A phenylalanine, flanked by a proline and two glutamates, sits in a loop of our target, a cupin domain-containing protein from Natrialbaceae. It offers a greasy ring in acidic surroundings to a helical minibinder of 94 residues. Nothing here is measured: all structures and effects on binding come from a model.

Target: MKSVRLSELELGDAWYENDETVRWRDNLPLTPGTPGTSDVAAEDFVAVYFEVEPGKRVGTHTDSEEEILLVMEGTVGVSVGDDDGELEAGEMAVVPPKVPHSVRNVGDEPAAVLGVFPAGEVHHEFDEPVMPFEEREFVSRHETNSDN

Starting binder: SRRARRALRIIERALDHIERLAAEIARAIEAAGREDTRDLRIFVFLVKYAAHELFQEFRRNRGSDDLEDVIREMADKLRRLFDRQAGRILRKLQ

The two are predicted to dock like this:
């Protein structure tokens, strides 16, 4: 059995140029080939591990698939459409597909959150360009070697 | 094939340019006496991202008639992105 330790994952920085409250770090722990990630593959799921510092948030976005969020550390506020709530470590939420949502750290400690999608390819669309990439749209996917 | 070789050369030239920008940033940070290398680490991660994207796009379009055009478009887009990001970092160091 291969496994990954999330705390040792190399995370990429993401932020909005014109809103200093929007900043987070993430990677795809189960999608090999992605820079900085593990060699452990999940074919039918995509997982996003992300960390948010106090007072910061993930940019508002939609995902093509339903998402299960698990708060691993800290306390976050989660906005899903017009609904808003808070989650502490050990708590979960469901984000429906194509509904704008954001996750903000409302606590005094770094927050760590795992998002899981029941698909091998997930399309994300942010409401502003995400730095340093200067893109609004991203695809998280398991890249299979078609050559076998 | 001839198209595949040309596409790979486009990738190589783009990555060479991007890596030269990373080296320029590293030299500028050292020259400025800065201890904080966060911007360089982010830039280097972006280089890894660009390499991944270019080779995956090559793989996805291998054998297609428009391989070279698709790769050139992506390489040009990435080159412009990296020029902007390097410019931002270098200006901060002045």
């Amino acid at each position: 059995m291969k496994s990954v330790r999330l705390s040792e994952l190399e995370l990429g920085d993401a932020w909005y140029e014109n809103d200093e409250t929007v900043r987070w770090r993430d990677n795809l722990p189960l999608t090999p080939g992605t820079p900085g990630t593990s060699d452990v593959a999940a074919e039918d799921f995509v997982a996003v591990y992300f960390e948010v510092e106090p007072g910061k948030r993930v940019g508002t976005h939609t995902d093509s698939e339903e998402e299960i969020l698990l708060v691993m550390e800290g306390t976050v506020g989660v906005s899903v459409g017009d609904d808003d709530g808070e989650l502490e470590a050990g708590e979960m939420a469901v984000v429906p597909p194509k509904v704008p949502h954001s996750v903000r750290n409302v606590g005094d400690e770094p927050a760590a959150v795992l998002g899981v999608f029941p698909a091998g390819e997930v399309h994300h669309e942010f409401d502003e360009p995400v730095m340093p990439f200067e893109e609004r749209e991203f695809v998280s996917r398991h890249e299979t070697n078609s050559d076998n | 094939s001839r198209r595949a070789r040309r596409a790979l050369r486009i990738i190589e030239r783009a990555l060479d340019h991007i890596e030269r920008l990373a080296a320029e940033i590293a030299r500028a940070i050292e020259a400025a006496g800065r201890e904080d290398t966060r911007d360089l680490r982010i830039f280097v991660f972006l280089v890894k991202y660009a390499a991944h994207e270019l080779f995956q796009e090559f793989r996805r379009n291998r054998g297609s008639d428009d391989l070279e055009d698709v790769i050139r478009e992506m390489a040009d887009k990435l080159r412009r992105l990296f020029d902007r990001q390097a410019g931002r970092i270098l200006r901060k160091l002045q």

That phenylalanine is the target's F133, and the binder faces it with helices 2 and 3. Each trial alters the working design, the best so far. Swapped residues are always the binder's, and the partners they touch are the target's.

## Trial 1

R60 on helix 2 forms a salt bridge with E143, near R141. Q85 on helix 3 hydrogen-bonds to E134 and the P132 backbone. What do R60H and Q85E do?

Prediction: The modelled interaction gets much weaker. H60 merely grazes R141, and E85 grazes W15. The polar links are gone, and E134 probably repels the new carboxylate.

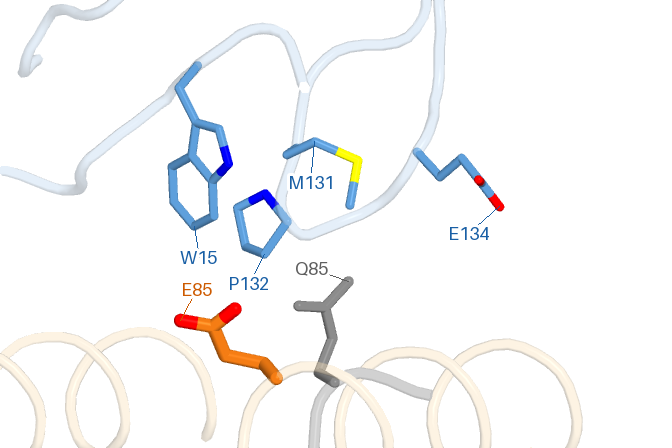
Q85E near target P132 and E134, with the old side chain gray, the new one orange and target residues blue. Dashes in these pictures mark polar contacts in a single prediction; the text counts only contacts that most of the models share.

## Trial 2

On helix 2, I42 rests against D13, W15 and P132, while F45 covers E10, L11, G12 and P35. How do I42P and F45D fare?

Prediction: A large predicted loss. P42 keeps only W15, and D45 hydrogen-bonds to the backbone of D13, close to its like charge. Lost packing and proline's strain on the helix are both plausible causes.

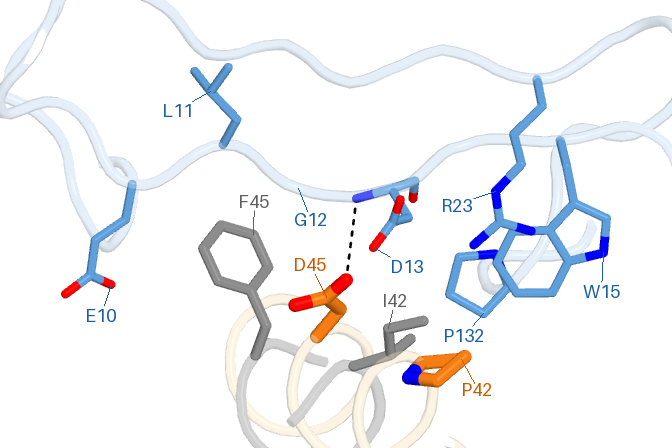
F45D and I42P among target E10, L11, G12, D13, W15 and P132.

## Trial 3

Q56 on helix 2 touches E143, and L81 on helix 3 lies against F133 and E134. What follows from Q56Y and L81Q?

Prediction: The predicted effect is negative. Y56 adds contact with R141, while Q81 trades its packing for a hydrogen bond to the F133 backbone. That bond may be poor payment for leucine's nonpolar surface.

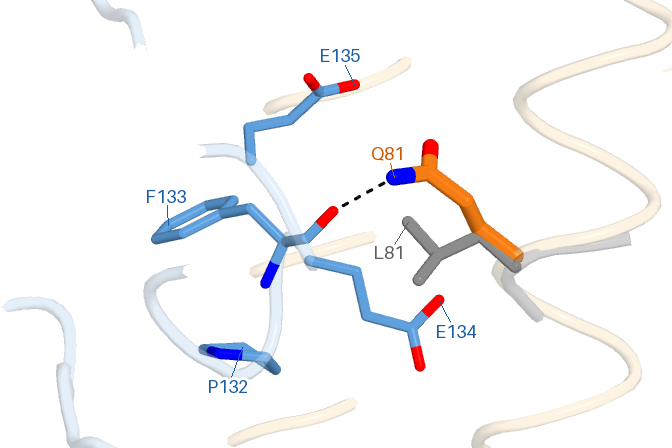
L81Q beside target F133 and E134.

## Trial 4

R62, in a loop, has no steady partner, whereas R84 on helix 3 pairs with E134. Where do R62L and R84Y take us?

Prediction: To a large predicted loss, with no reliable placement of the binder. Tyrosine cannot form the salt bridge, but the loop swap may contribute too.

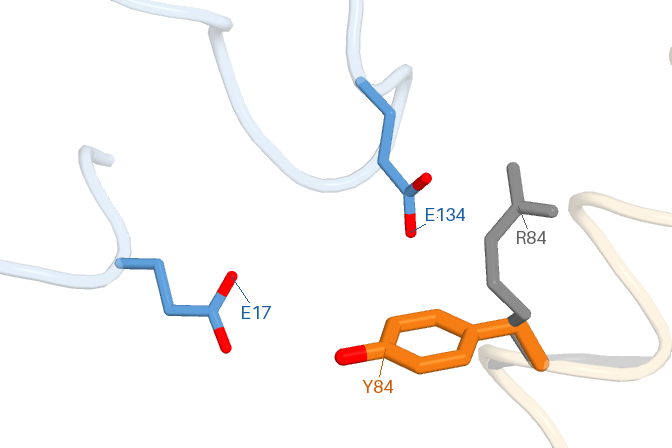
R84Y, laid onto the earlier design's pose, near target E17 and E134.

## Trial 5

F45 covers the patch around G12, K48 on helix 2 pairs with E10 and touches P35, and Q85 bonds to P132 and E134. What about F45M, K48R and Q85L?

Prediction: The modelled interaction weakens sharply, and the pose is uncertain. Losing a flat ring or glutamine's hydrogen bonds could each be responsible.

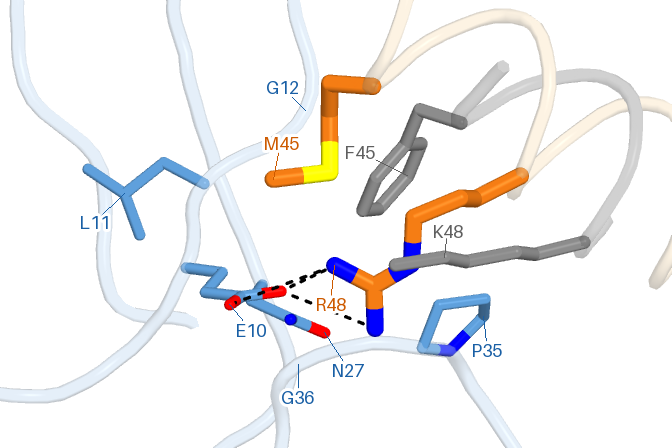
F45M and K48R near target E10, L11, G12 and P35.

## Trial 6

Again R62 has no steady partner, and Q85 bonds to P132 and E134. What happens with R62H and Q85R?

Prediction: The predicted effect is strongly negative. The model finds no trustworthy arrangement, so contacts cannot tell us which swap matters.

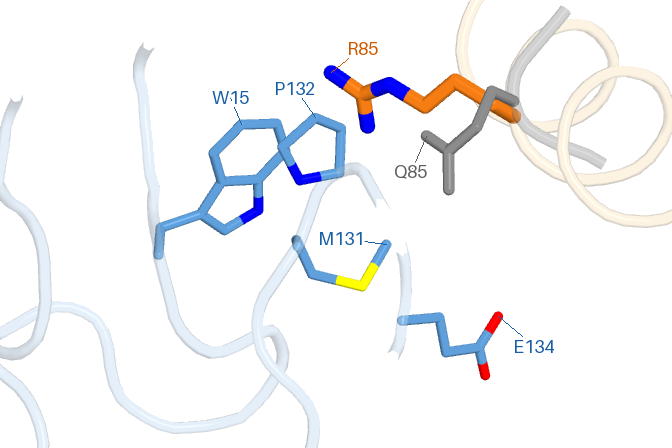
Q85R near target W15, P132 and E134.

## Trial 7

L46 on helix 2 nestles against P132 and F133, and R84 pairs with E134. How does the design respond to L46I and R84E?

Prediction: With a predicted loss. I46 keeps the same partners, but E84 finds none, and binder Q85 loses its bond to E134. Reversing a charge beside this acidic loop is the likelier cause.

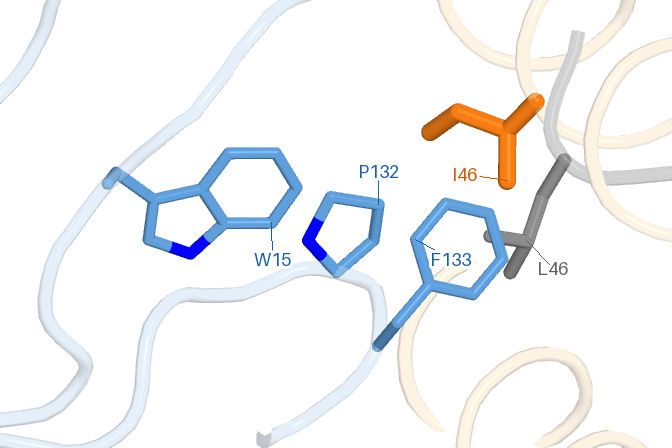
L46I beside target W15, P132 and F133.

## Trial 8

R38 on helix 2 pairs with D13, near R23. I42 touches D13, W15 and P132, and R60 pairs with E143. What comes of R38K, I42A and R60M?

Prediction: The modelled interaction is about the same. K38 brushes R23, A42 retains D13 and W15, and M60 has no steady partner. Both salt bridges seem dispensable, perhaps because each arginine also sits near a like charge.

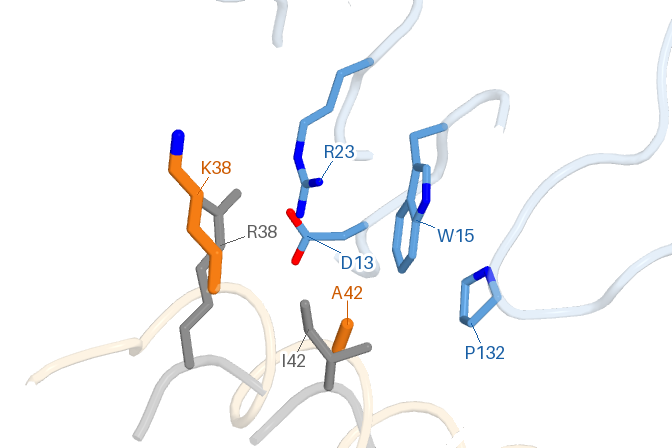
I42A and R38K near target D13, W15, R23 and P132.

## Trial 9

R38 pairs with D13, and L81 lies against F133 and E134. What would you expect of R38N and L81P?

Prediction: A large predicted loss. N38 loses contact, and P81 keeps only F133. Since the R38 salt bridge can be spared, suspicion falls on proline distorting helix 3.

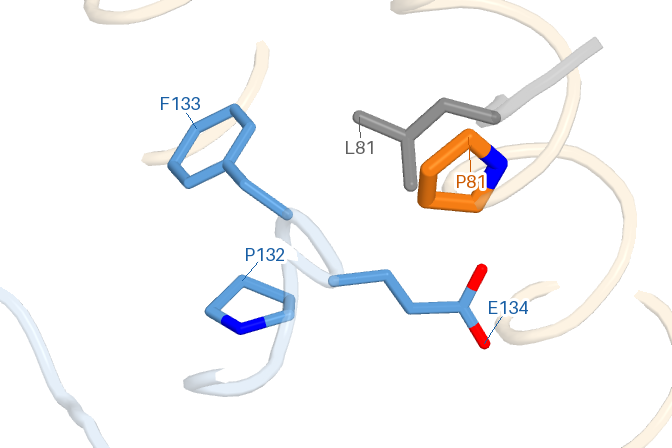
L81P beside target P132, F133 and E134.

## Trial 10

I18 and R27 lie on helix 1, neither in steady contact with the target. What do I18G and R27A do?

Prediction: The modelled interaction gets stronger, and both swaps enter the working design. Neither new residue reaches the target. Binder R84 now also packs against E134, but the contacts do not really explain the gain.

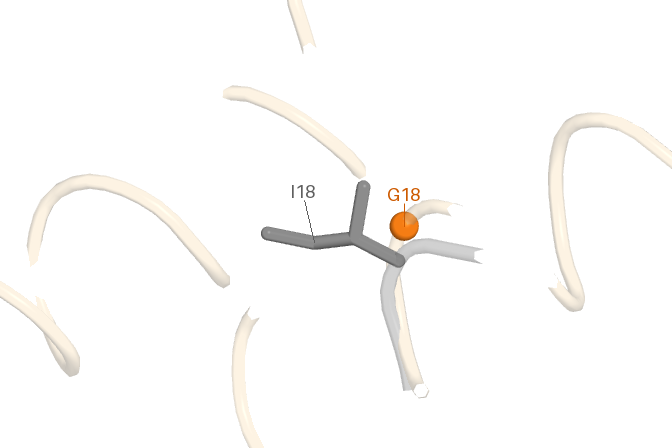
I18G, with no target residue close enough to draw.

## Trial 11

L46 and L81 both press on F133, and R59 on helix 2 grazes D147. How do L46F, R59Y and L81F fare?

Prediction: The predicted effect is strongly negative, and the binder's position is in doubt. The added rings may overcrowd F133, though R59Y cannot be excluded.

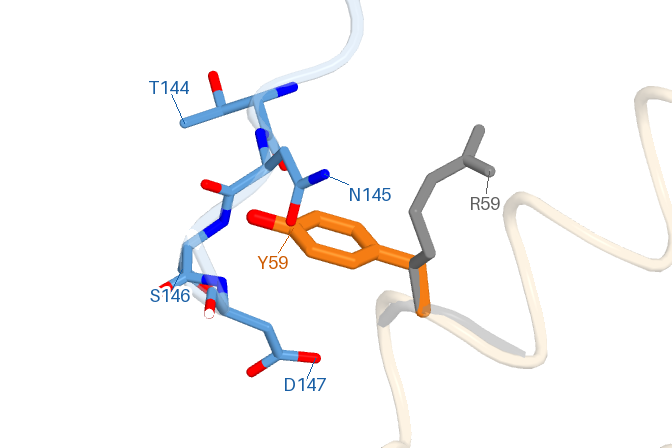
R59Y, laid onto the earlier design's pose, near target T144, S146 and D147.

## Trial 12

H52 on helix 2 bonds to the G33 backbone and touches P35. Q56 touches E143, while K92 on helix 3 has no steady partner. What follows from H52R, Q56R and K92R?

Prediction: Little predicted change. R52 hydrogen-bonds to T34, R56 reaches E143 and the backbone of V139 and R141, and R92 stays free. Repulsion from R141 and the lost histidine contacts may offset the new bonds.

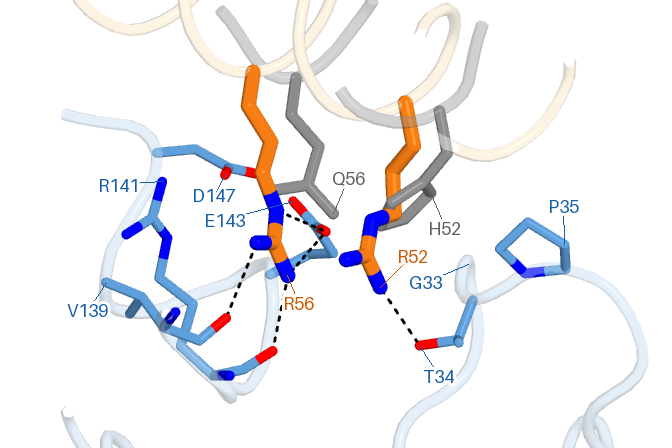
H52R and Q56R near target G33, T34, P35, V139, R141 and E143.

## Trial 13

I10 and A28 on helix 1 make no lasting contact with the target. What happens with I10R and A28G?

Prediction: The predicted effect is neutral. Both positions remain off the interface, and the small contact shifts elsewhere apparently matter little.

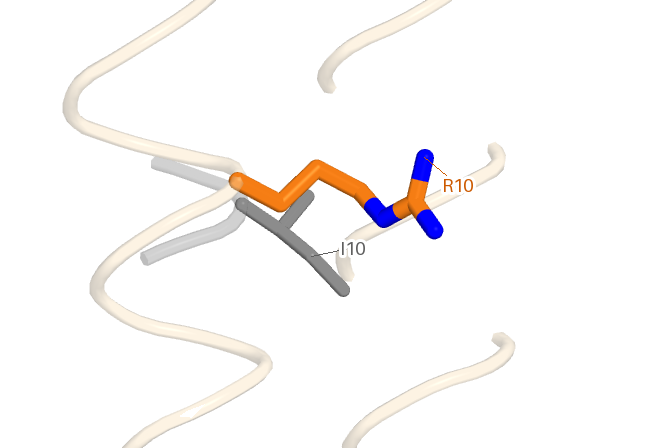
I10R, with no target residue close enough to draw.

## Trial 14

Along helix 2, F45 covers the G12 patch, while L46 and Y49 meet F133. What about F45Y, L46K and Y49K?

Prediction: The modelled interaction gets far weaker, with no dependable pose. Lysines might seem suited to an acidic target, but here they probably force charge against a nonpolar ring.

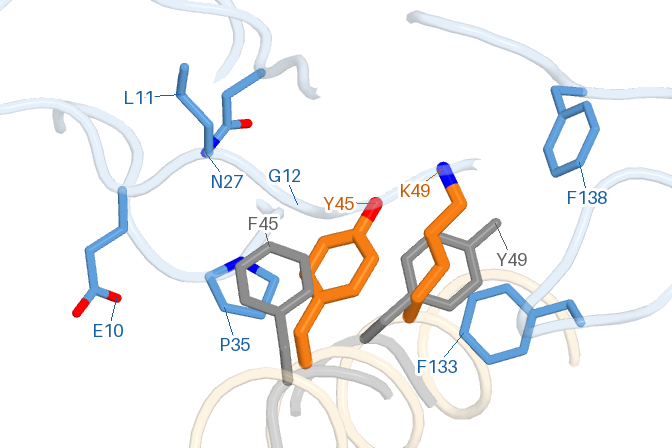
F45Y and Y49K near target L11, G12, P35 and F133.

## Trial 15

F55 on helix 2 and L78 on helix 3 have no steady partners, and Q85 bonds to P132 and E134. Where do F55Y, L78Y and Q85R lead?

Prediction: To a predicted gain, and all three join the working design. R85 forms a salt bridge with E134, which binder R88 gives up, and binder R41 replaces R38 at D13. Neither tyrosine holds a contact. The new charge pair may help, but Q85R also appears in the loss of trial 6, so its value may depend on the accompanying swaps.

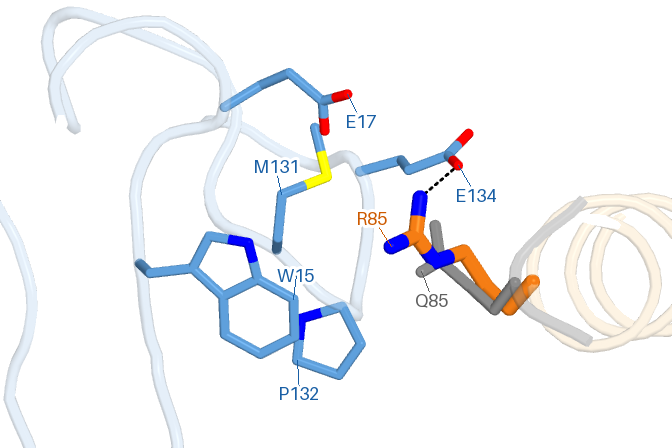
Q85R near target E17, P132 and E134.

## Trial 16

In the working design, R59 pairs with E143, R60 lies near R141, and R62 brushes D147 and N148. What comes of R59K, R60M and R62T?

Prediction: The modelled interaction holds roughly steady. K59 preserves the salt bridge, M60 grazes R141, and T62 loses contact. Lysine seems an adequate stand-in at this edge.

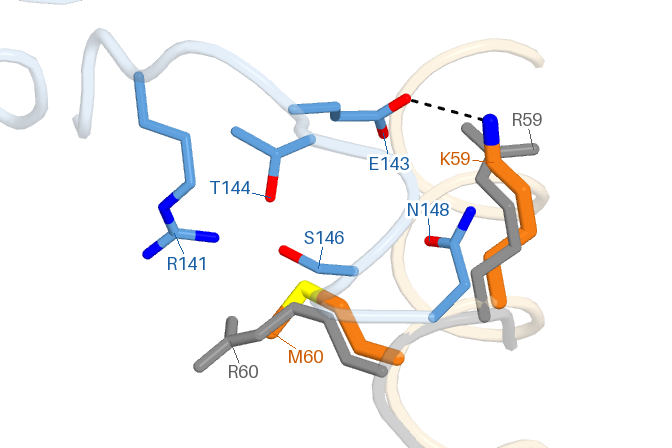
R59K and R60M near target R141 and E143.

## Trial 17

Y49 rests on F133, R62 brushes D147 and N148, and K77 on helix 3 pairs with E135. How do Y49F, R62S and K77L fare?

Prediction: A large predicted loss. F49 keeps F133 and adds F138, while S62 and L77 have no steady partners. The broken E135 salt bridge is a plausible cause, though no trial isolates it.

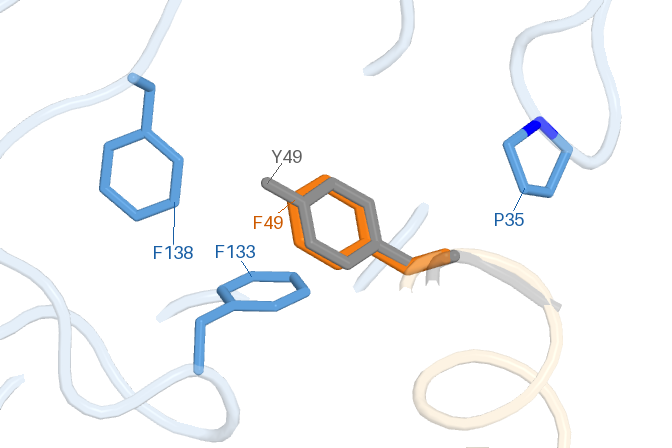
Y49F among target P35, F133 and F138.

## What this target wants

The best design comes from trial 15 and carries I18G, R27A, F55Y, L78Y and Q85R. Its interface is confidently modelled, and its predicted interaction is much stronger than at the start.

Final binder: SRRARRALRIIERALDHGERLAAEIAAAIEAAGREDTRDLRIFVFLVKYAAHELYQEFRRNRGSDDLEDVIREMADKYRRLFDRRAGRILRKLQ

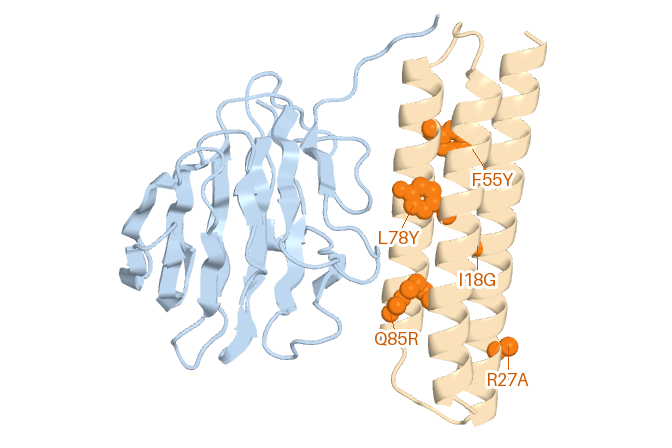
The whole final complex, with the target pale blue, the binder pale orange and side chains that differ from the start as orange spheres.

Every trial combines swaps, so lessons about single positions are inferences. The predictions favor a largely nonpolar center: binder L46, Y49 and L81 around the target's F133, and the ring of binder F45 over the target's G12 and P35. Around it they favor positive side chains, with binder K77 facing E135, R84 and R85 facing E134, R41 facing D13, and arginine or lysine at 59 facing E143.

Binder positions 38, 52, 56 and 60 look more forgiving, and 42 tolerates alanine. The predictions argue against prolines in the contact helices, acidic residues facing the target's carboxylates, and charge or extra bulk against its F133.